# Substitutions in an antibody Fv against a LACTB2 winged helix protein

The starting design was an antibody Fv modelled against a helical face of a LACTB2 winged helix domain-containing protein from Nanoarchaeota, possibly just one domain of it. All structures and binding effects here were evaluated by computer, not measured.

Target: MVARPSPVKDALKNKLAKGVAENELNNVIESVAKEVGKQPRVIKALFSRYLKAGLIKKEGNRYIWSQ

Starting Fv: VH: QVQLVQSGGGLVQPGGSLRVSCAASGFTFSSYFMDWVRQAPGKGFEWVGRSRSKAQNYTTEYAASVRGRFTISRHTSEDLLYLELNTVKTEDTAVYFCARLNISDDSNPDGGEPLDIWGQGTMVTVSS VL: DIQMTQSPSSVSASVGDRVIITCRASQGFLFGPAWYQQKPGRAPRLLIYDTDILQSGVPSRFSGRGSGTEFTLTINSLQPEDFATYYCQQDFLLPSTFGGGTKVEIK

Computed backbone of the complex, before any changes:
């Protein structure tokens, strides 16, 4: 298994380090999309993947990167 | 062709145990998340639990109604998904479906990860 | 937990009718629901995911829309094979939850 750097994963990790309120998620998605040069749809799909994988967790009304 | 073929099931007494199986073919089983979902006769669906992919070390999640009583596991060399039902109750009576989440370590994301492939269902009846 | 409330519970309709099924979530979520069709004795079939994305092989008479907490599935011109029960599902947060179903029956 080869671990690869992921600009989207790294950008989301940084944006979610201290948690992001639910009503700010679309703004975070758009910001990451602009930063990494990808469509917002790609960022949304990867957010969903990381959330389902347990890498992103919801704590109260906030989403935070889990380790 | 991509498919899930289920086996096992049947009648079990309250407090008993039963294992149902789900055989995957036509896709890289280890790369996908897999769910168990049940449907009581004449009713809608209840999510039972999830087995994550190999990249997530096959970690599992369970609905509160079954946590501590049911176990999801995989036979990785045979591409089999298991649901072990222990300490069963009459309210566990349902058709049990395995289903694949369209979330793969290798796939391109396109928005949401639905249950895109379902097994045919296996009836479990809990009755004295 | 996110509850999904589906309405109506049943609808009687004729071939050619436009049928609209509503699913309301107890709170909003980032990616929208999936919609499934189930016929008696059969496994569900995925129709739509993420609110409005049509699954491959699903006829274009099916469409989805919505935002926030309110979502709809529309069958634009009901066909004989569309008489079935329809379910919405959220999988944004665990536990994943389904609407109670809408049975579409022949009038």
């Amino acid at each position: 298994m080869v671990a690869r750097p992921s600009p989207v994963k790294d950008a989301l990790k940084n944006k979610l380090a201290k948690g992001v309120a639910e009503n700010e998620l679309n703004n975070v998605i758009e910001s990451v999309a602009k930063e990494v040069g990808k469509q917002p749809r790609v960022i949304k799909a990867l957010f969903s993947r990381y959330l389902k994988a347990g890498l992103i967790k919801k704590e109260g009304n906030r989403y935070i990167w889990s380790q | 062709q991509v498919q899930l073929v289920q086996s096992g099931g049947g009648l079990v007494q309250p407090g008993g145990s039963l294992r149902v199986s789900c055989a995957a073919s036509g896709f890289t089983f280890s790369s996908y998340f897999m769910d168990w979902v049940r449907q009581a006769p004449g009713k809608g669906f209840e999510w039972v639990g999830r087995s994550r992919s190999k990249a997530q070390n096959y970690t599992t999640e369970y609905a509160a109604s079954v946590r501590g009583r049911f176990t999801i596991s995989r036979h990785t060399s045979e591409d089999l998904l298991y649901l072990e039902l222990n300490t069963v109750k009459t309210e566990d009576t349902a058709v049990y479906f395995c289903a694949r989440l369209n979330i793969s370590d290798d796939s391109n994301p396109d928005g949401g990860e639905p249950l895109d492939i379902w097994g045919q269902g296996t009836m479990v009846t809990v009755s004295s | 937990d996110i509850q999904m409330t589906q309405s109506p519970s049943s609808v009687s309709a004729s071939v050619g009718d436009r049928v609209i099924i509503t699913c309301r979530a107890s709170q909003g979520f980032l990616f929208g629901p999936a919609w499934y069709q189930q016929k008696p004795g059969r496994a569900p079939r995925l129709l739509i995911y993420d609110t409005d994305i049509l699954q491959s092989g699903v006829p274009s008479r099916f469409s989805g829309r919505g935002s926030g907490t309110e979502f709809t599935l529309t069958i634009n011109s009901l066909q004989p094979e569309d008489f079935a029960t329809y379910y919405c599902q959220q999988d944004f947060l665990l536990p994943s939850t389904f609407g109670g179903g809408t049975k579409v029956e022949i009038k």

Numbering is sequential along each chain. Binder residues are tagged HC (heavy chain) or LC (light chain), and untagged residues are the target's.

HC CDR3 lay along the target helix from A45 to K52, where HC E113 and LC D91 both formed salt bridges with K52. HC F33, HC R52 and HC Q56 gathered around K52 and A53. LC L30 and LC F31 rested on F47 and S48, while LC F92 and LC L93 reached L51 and the strand residues Y63 and K58.

## HC CDR3 and the LC loops

Our model suggested that HC E113G + LC G28M greatly hindered recognition of the target, and it found no reliable pose. Glycine could supply neither the glutamate's salt bridge to K52 nor its side-chain hydrogen bond to S48. That seems the likelier cause, since LC G28 had only grazed E22.

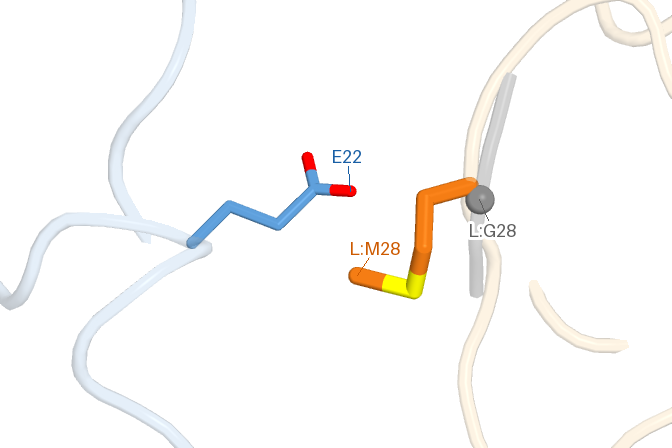
LC G28M near target E22, overlaid on the earlier pose, with the old side chain gray, the new one orange and target residues blue. The close-ups each come from a single predicted structure, whose polar contacts are dashed; the text goes by what most predictions agree on, which may be fewer bonds.

The predicted outcome of HC N108S + HC G111S was an essentially unchanged complex. HC S111 gained a hydrogen bond to R49, and LC D52 and LC I53 engaged R41, but HC P109 lost its packing on A45. These changes may have cancelled, and the starting design remained the current lead.

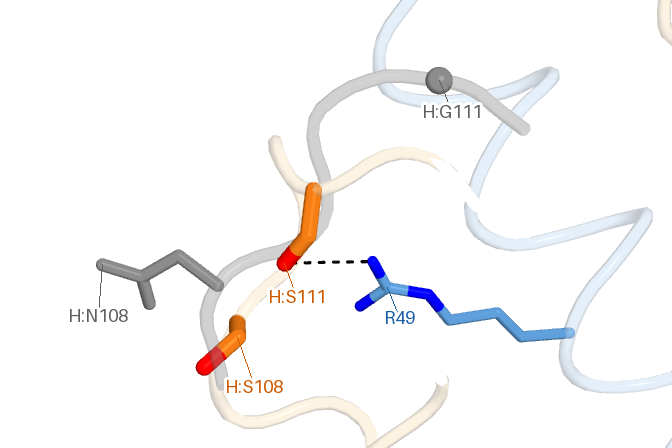
HC N108S + HC G111S near target R49, with the old binder overlaid on the new pose.

Probably, LC F31Y + LC L93T left the binder holding the target less tightly. Both substitutions added hydroxyls where nonpolar side chains had packed, on S48 and K58 respectively. Burying a hydroxyl without a partner is costly, but no dependable pose emerged to check that explanation.

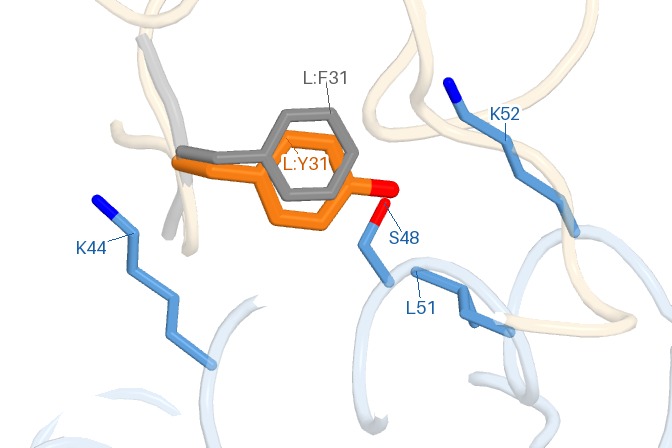
LC F31Y overlaid on the earlier pose, with target K44, S48, L51 and K52.

With HC D105G + LC L93P, the predicted association deteriorated, and the pose was again uncertain. HC D105 had only brushed R49, whereas LC L93 had packed on K58. Glycine loosens a backbone and proline constrains it, so either loop may have changed shape.

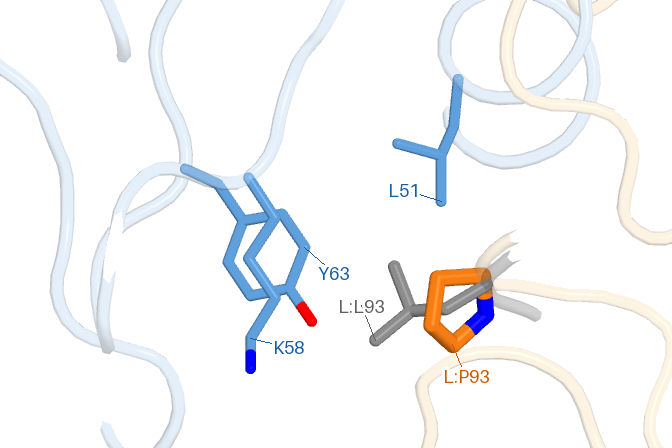
LC L93P overlaid on the earlier pose, with target L51, K58 and Y63.

Let's talk about HC I103L + HC E113D. The pair helped predicted binding and became the current lead. HC L103 packed on R49 as isoleucine had. The shorter HC D113 gave up the hydrogen bonds to S48 and K52 but formed salt bridges with both R49 and K52, plausibly a better use of one negative charge. LC D52 and LC I53 also engaged R41, though those contacts had appeared earlier without a net benefit.

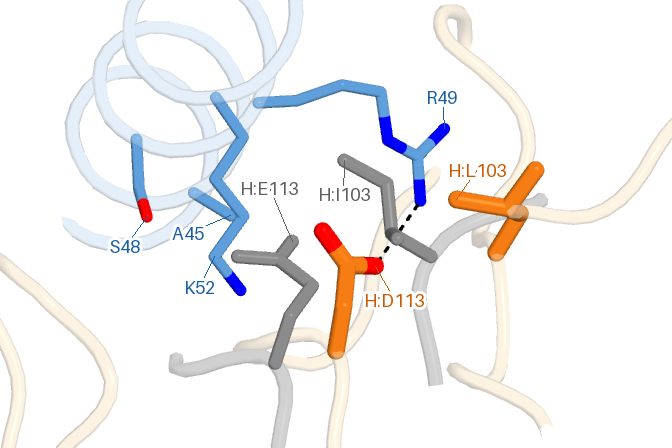
HC I103L + HC E113D with target A45, S48, R49 and K52.

## HC CDR2 and the surrounding loops

If I had to sum up the prediction for HC Q56L + LC F92I, it would be "much worse". HC L56 still packed on A53, but LC I92 only skimmed S48 and L51, where phenylalanine had packed against L51 and Y63. LC D91 also lost its packing on K52. Isoleucine apparently lacked the ring's reach.

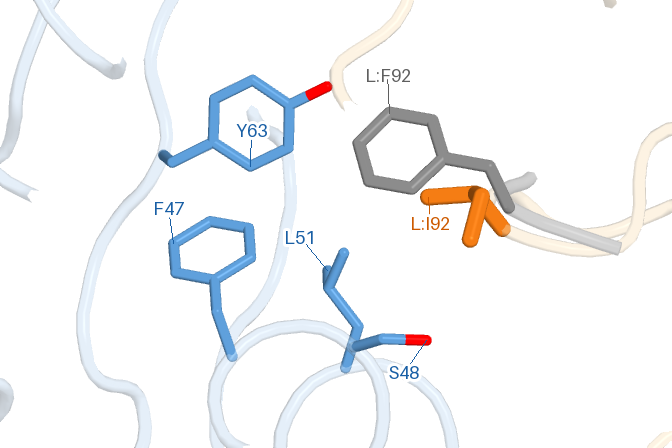
LC F92I with target F47, S48, L51 and Y63.

The model suggested that HC D113N + LC F92E hindered recognition. Neutral HC N113 traded two salt bridges for a hydrogen bond to S48, and charged LC E92 made little contact with L51 and Y63. New contacts elsewhere, including a salt bridge from LC D50 to K44, evidently did not compensate.

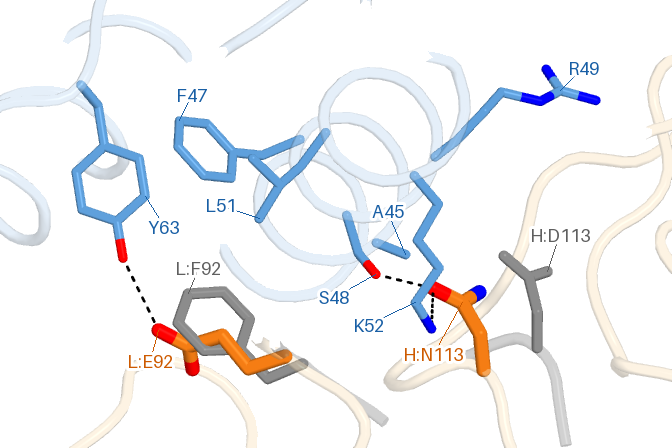
HC D113N + LC F92E with target residues including S48, R49, L51, K52 and Y63.

For HC R52N + LC D50E, the computed outcome was a strongly destabilized complex with no trustworthy pose. HC R52 had hydrogen-bonded to the backbone of K52, and LC D50 had held R41 through a backbone hydrogen bond and a salt bridge. Shortening one side chain and lengthening the other could have disturbed either site.

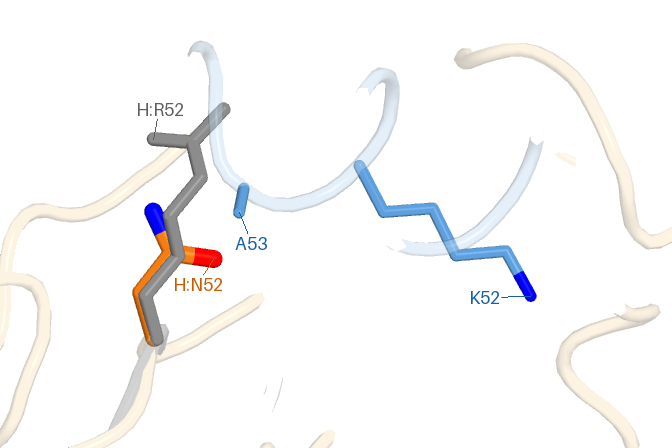
HC R52N overlaid on the earlier pose, with target K52 and A53.

HC K54M + HC Q56I probably left the binder gripping far less tightly, and the model could not place it with confidence. HC K54 had no steady contact and HC Q56 had packed on A53, which hardly explains so large a loss. Two more hydrophobic residues may have suited this loop poorly.

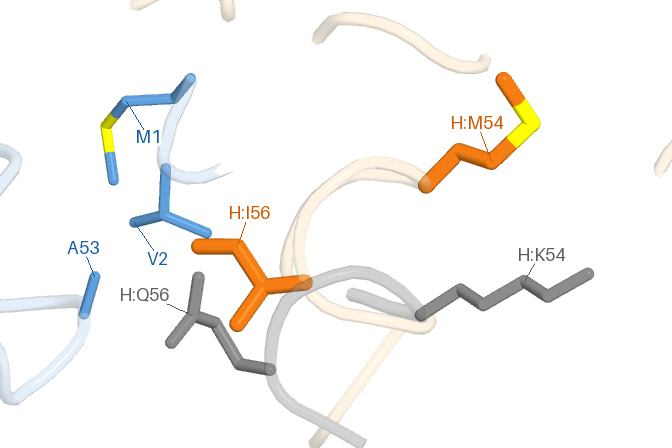
HC K54M + HC Q56I with target M1, V2 and A53.

## LC CDR1, LC CDR2 and their neighbors

With LC F31L + LC T51S, the modelled association improved, and this variant became the current lead. Phenylalanine had rested on S48, whereas LC L31 packed on K44 and A45, about a helical turn away. HC L101 also gained packing on K52. Neither residue at LC 51 made steady contact, so a better fit of the smaller leucine is the natural inference, although it was not tested alone.

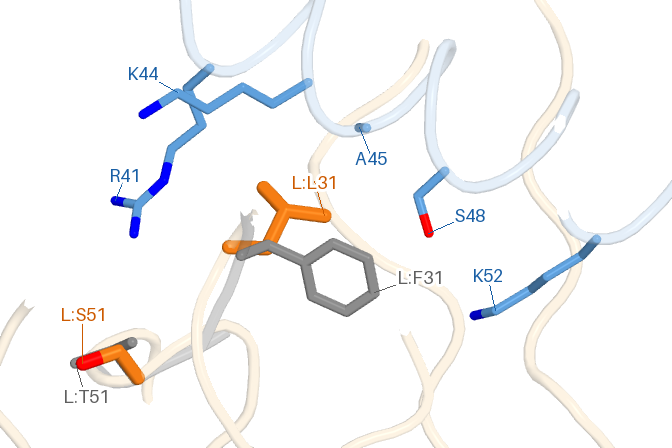
LC F31L + LC T51S with target R41, K44, A45, S48 and K52.

Next, consider HC D106N + LC I53D. It hurt predicted binding, even though LC D53 formed a salt bridge with R41. That bridge replaced isoleucine's packing and may have added little, with LC D52 already paired to the same arginine. HC N106 merely grazed R4, but it also removed a negative charge from a loop near a basic surface.

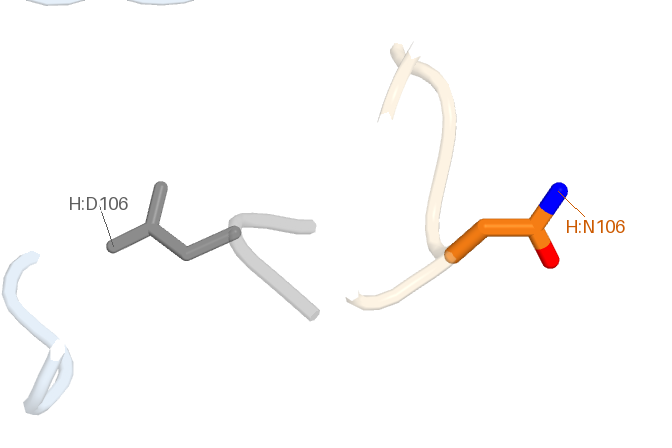
HC D106N, with the old binder overlaid on the new pose and no target residue close enough to draw.

In short, the forecast for HC L101S + LC F92Y was "far worse", with no credible pose. Serine removed the leucine that had packed on K52. Tyrosine kept the ring at LC 92 but added a hydroxyl where the current lead packed against F47, L51 and Y63. Either change could have spoiled the nonpolar fit.

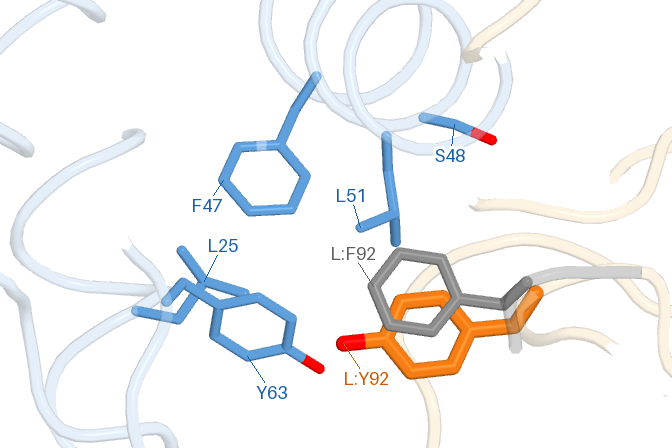
LC F92Y overlaid on the earlier pose, with target L25, F47, S48, L51 and Y63.

Our model suggested that HC R52Q + LC I53L had little effect on recognition, so the current lead stayed. LC L53 preserved the packing on R41. HC Q52 lost arginine's hydrogen bond to the K52 backbone, which suggests that this bond was dispensable and that its loss alone may not explain the HC R52N variant.

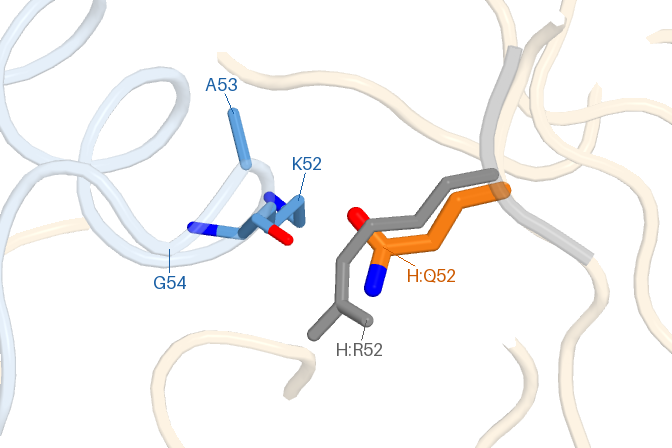
HC R52Q with target K52, A53 and G54.

The expected outcome of HC D106S + LC L31F was a much less stable complex. The restored phenylalanine returned to S48, giving up K44 and A45, and HC F33 lost its packing on A53. This supports leucine at LC 31. However, both variants that removed HC D106 fared worse, so its charge may have mattered even without a steady contact.

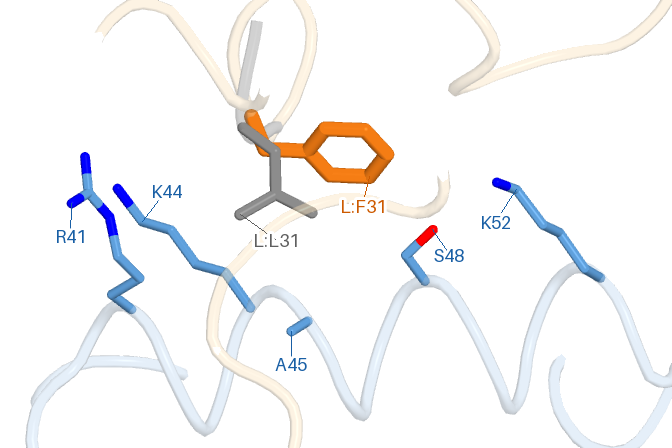
LC L31F with target R41, K44, A45, S48 and K52.

## LC CDR3, LC CDR1 and the target helices

Most likely, HC R50S + LC L93V left the binder attached about as tightly, and it was not carried forward. HC R50 had only brushed K52. LC V93 lost the packing on K58, and LC F92 lost Y63, so those strand contacts seemed expendable. The earlier losses with threonine and proline at LC 93 may have reflected polarity, backbone shape or their partner substitutions.

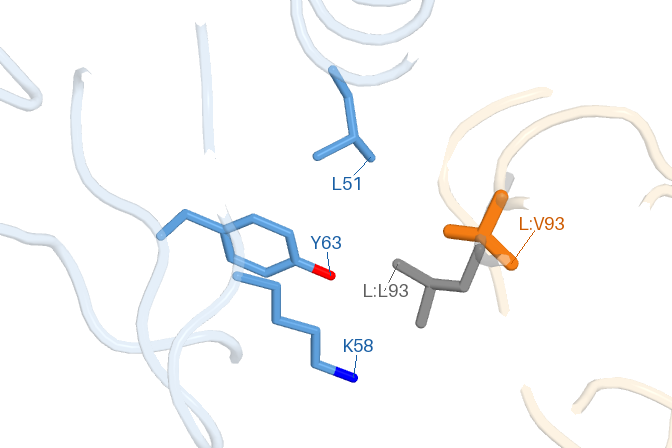
LC L93V with target L51, K58 and Y63.

With HC S104P + LC D91G, the computed association deteriorated sharply, and no pose was convincing. Glycine removed the packing and salt bridge that LC D91 had made with K52, a plausible cause. HC S104 had scarcely met R49, but proline could also have distorted HC CDR3.

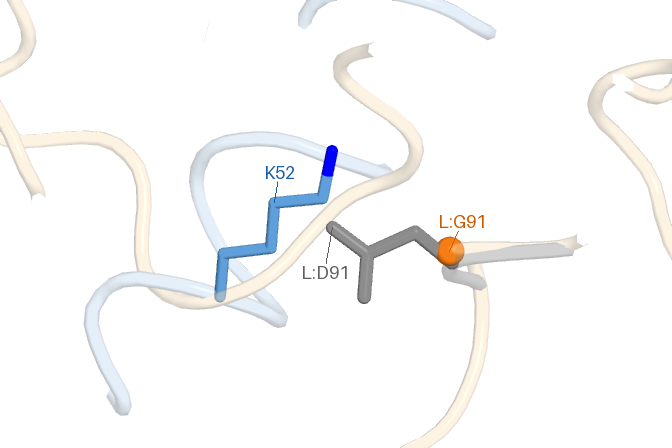
LC D91G overlaid on the earlier pose, with target K52.

Now take LC L30F + LC L31W. It hurt predicted binding badly. LC L30 had nestled among L25, I29, K44 and F47, whereas phenylalanine made no steady contact. LC W31 shifted from K44 and A45 to F47 and S48, and HC L101 lost its packing on K52. The rings were apparently too bulky to sit where the leucines had.

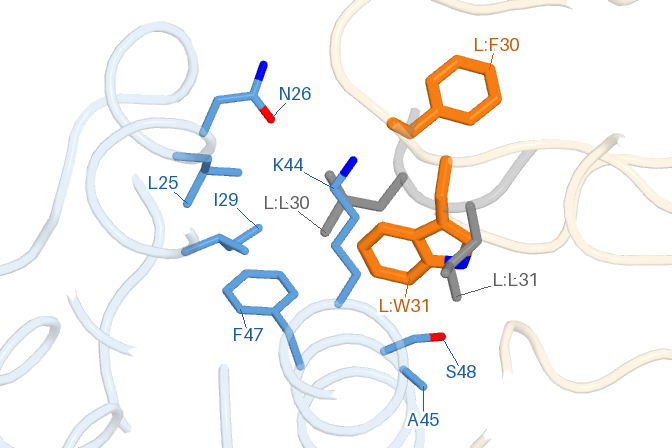
LC L30F + LC L31W with target residues including L25, I29, K44, A45, F47 and S48.

## The whole interface

The best design carried HC I103L + HC E113D and LC F31L + LC T51S. It was predicted to bind far better than the start, with a confidently modelled interface.

Final Fv: VH: QVQLVQSGGGLVQPGGSLRVSCAASGFTFSSYFMDWVRQAPGKGFEWVGRSRSKAQNYTTEYAASVRGRFTISRHTSEDLLYLELNTVKTEDTAVYFCARLNLSDDSNPDGGDPLDIWGQGTMVTVSS VL: DIQMTQSPSSVSASVGDRVIITCRASQGFLLGPAWYQQKPGRAPRLLIYDSDILQSGVPSRFSGRGSGTEFTLTINSLQPEDFATYYCQQDFLLPSTFGGGTKVEIK

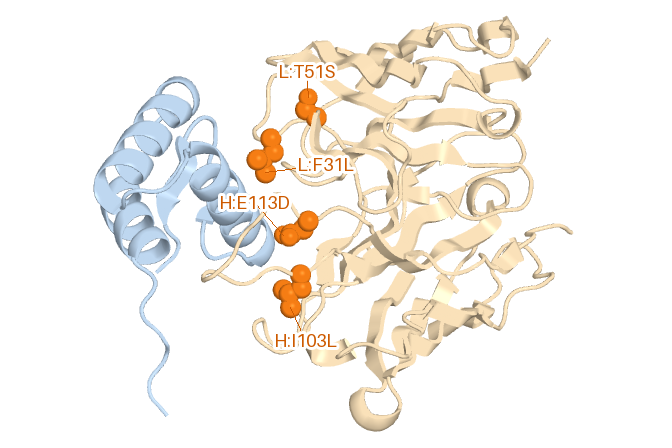
The final complex, with the target pale blue, the binder pale orange and the side chains that differ from the start as orange spheres.

Substitutions always came in pairs, so preferences at single positions remain inferences. The predictions favor aspartates facing the target's basic residues: HC D113 at R49 (its bridge to K52 was absent from the final model), LC D91 at K52, and LC D50 and LC D52 at R41. They also favor nonpolar packing of the right size: leucine at LC 30 against L25, I29 and F47, leucine at LC 31 against K44 and A45, and phenylalanine at LC 92 against F47, L51 and Y63. HC L101 on K52 and isoleucine or leucine at LC 53 on R41 cover the long carbon stems of those charged residues.

HC 50, HC 52 and LC 93 tolerated some replacements. The predictions argue against removing the acids at HC 106, HC 113 or LC 91, putting aromatic rings at LC 30 or LC 31, replacing LC F92, or making HC 56 hydrophobic.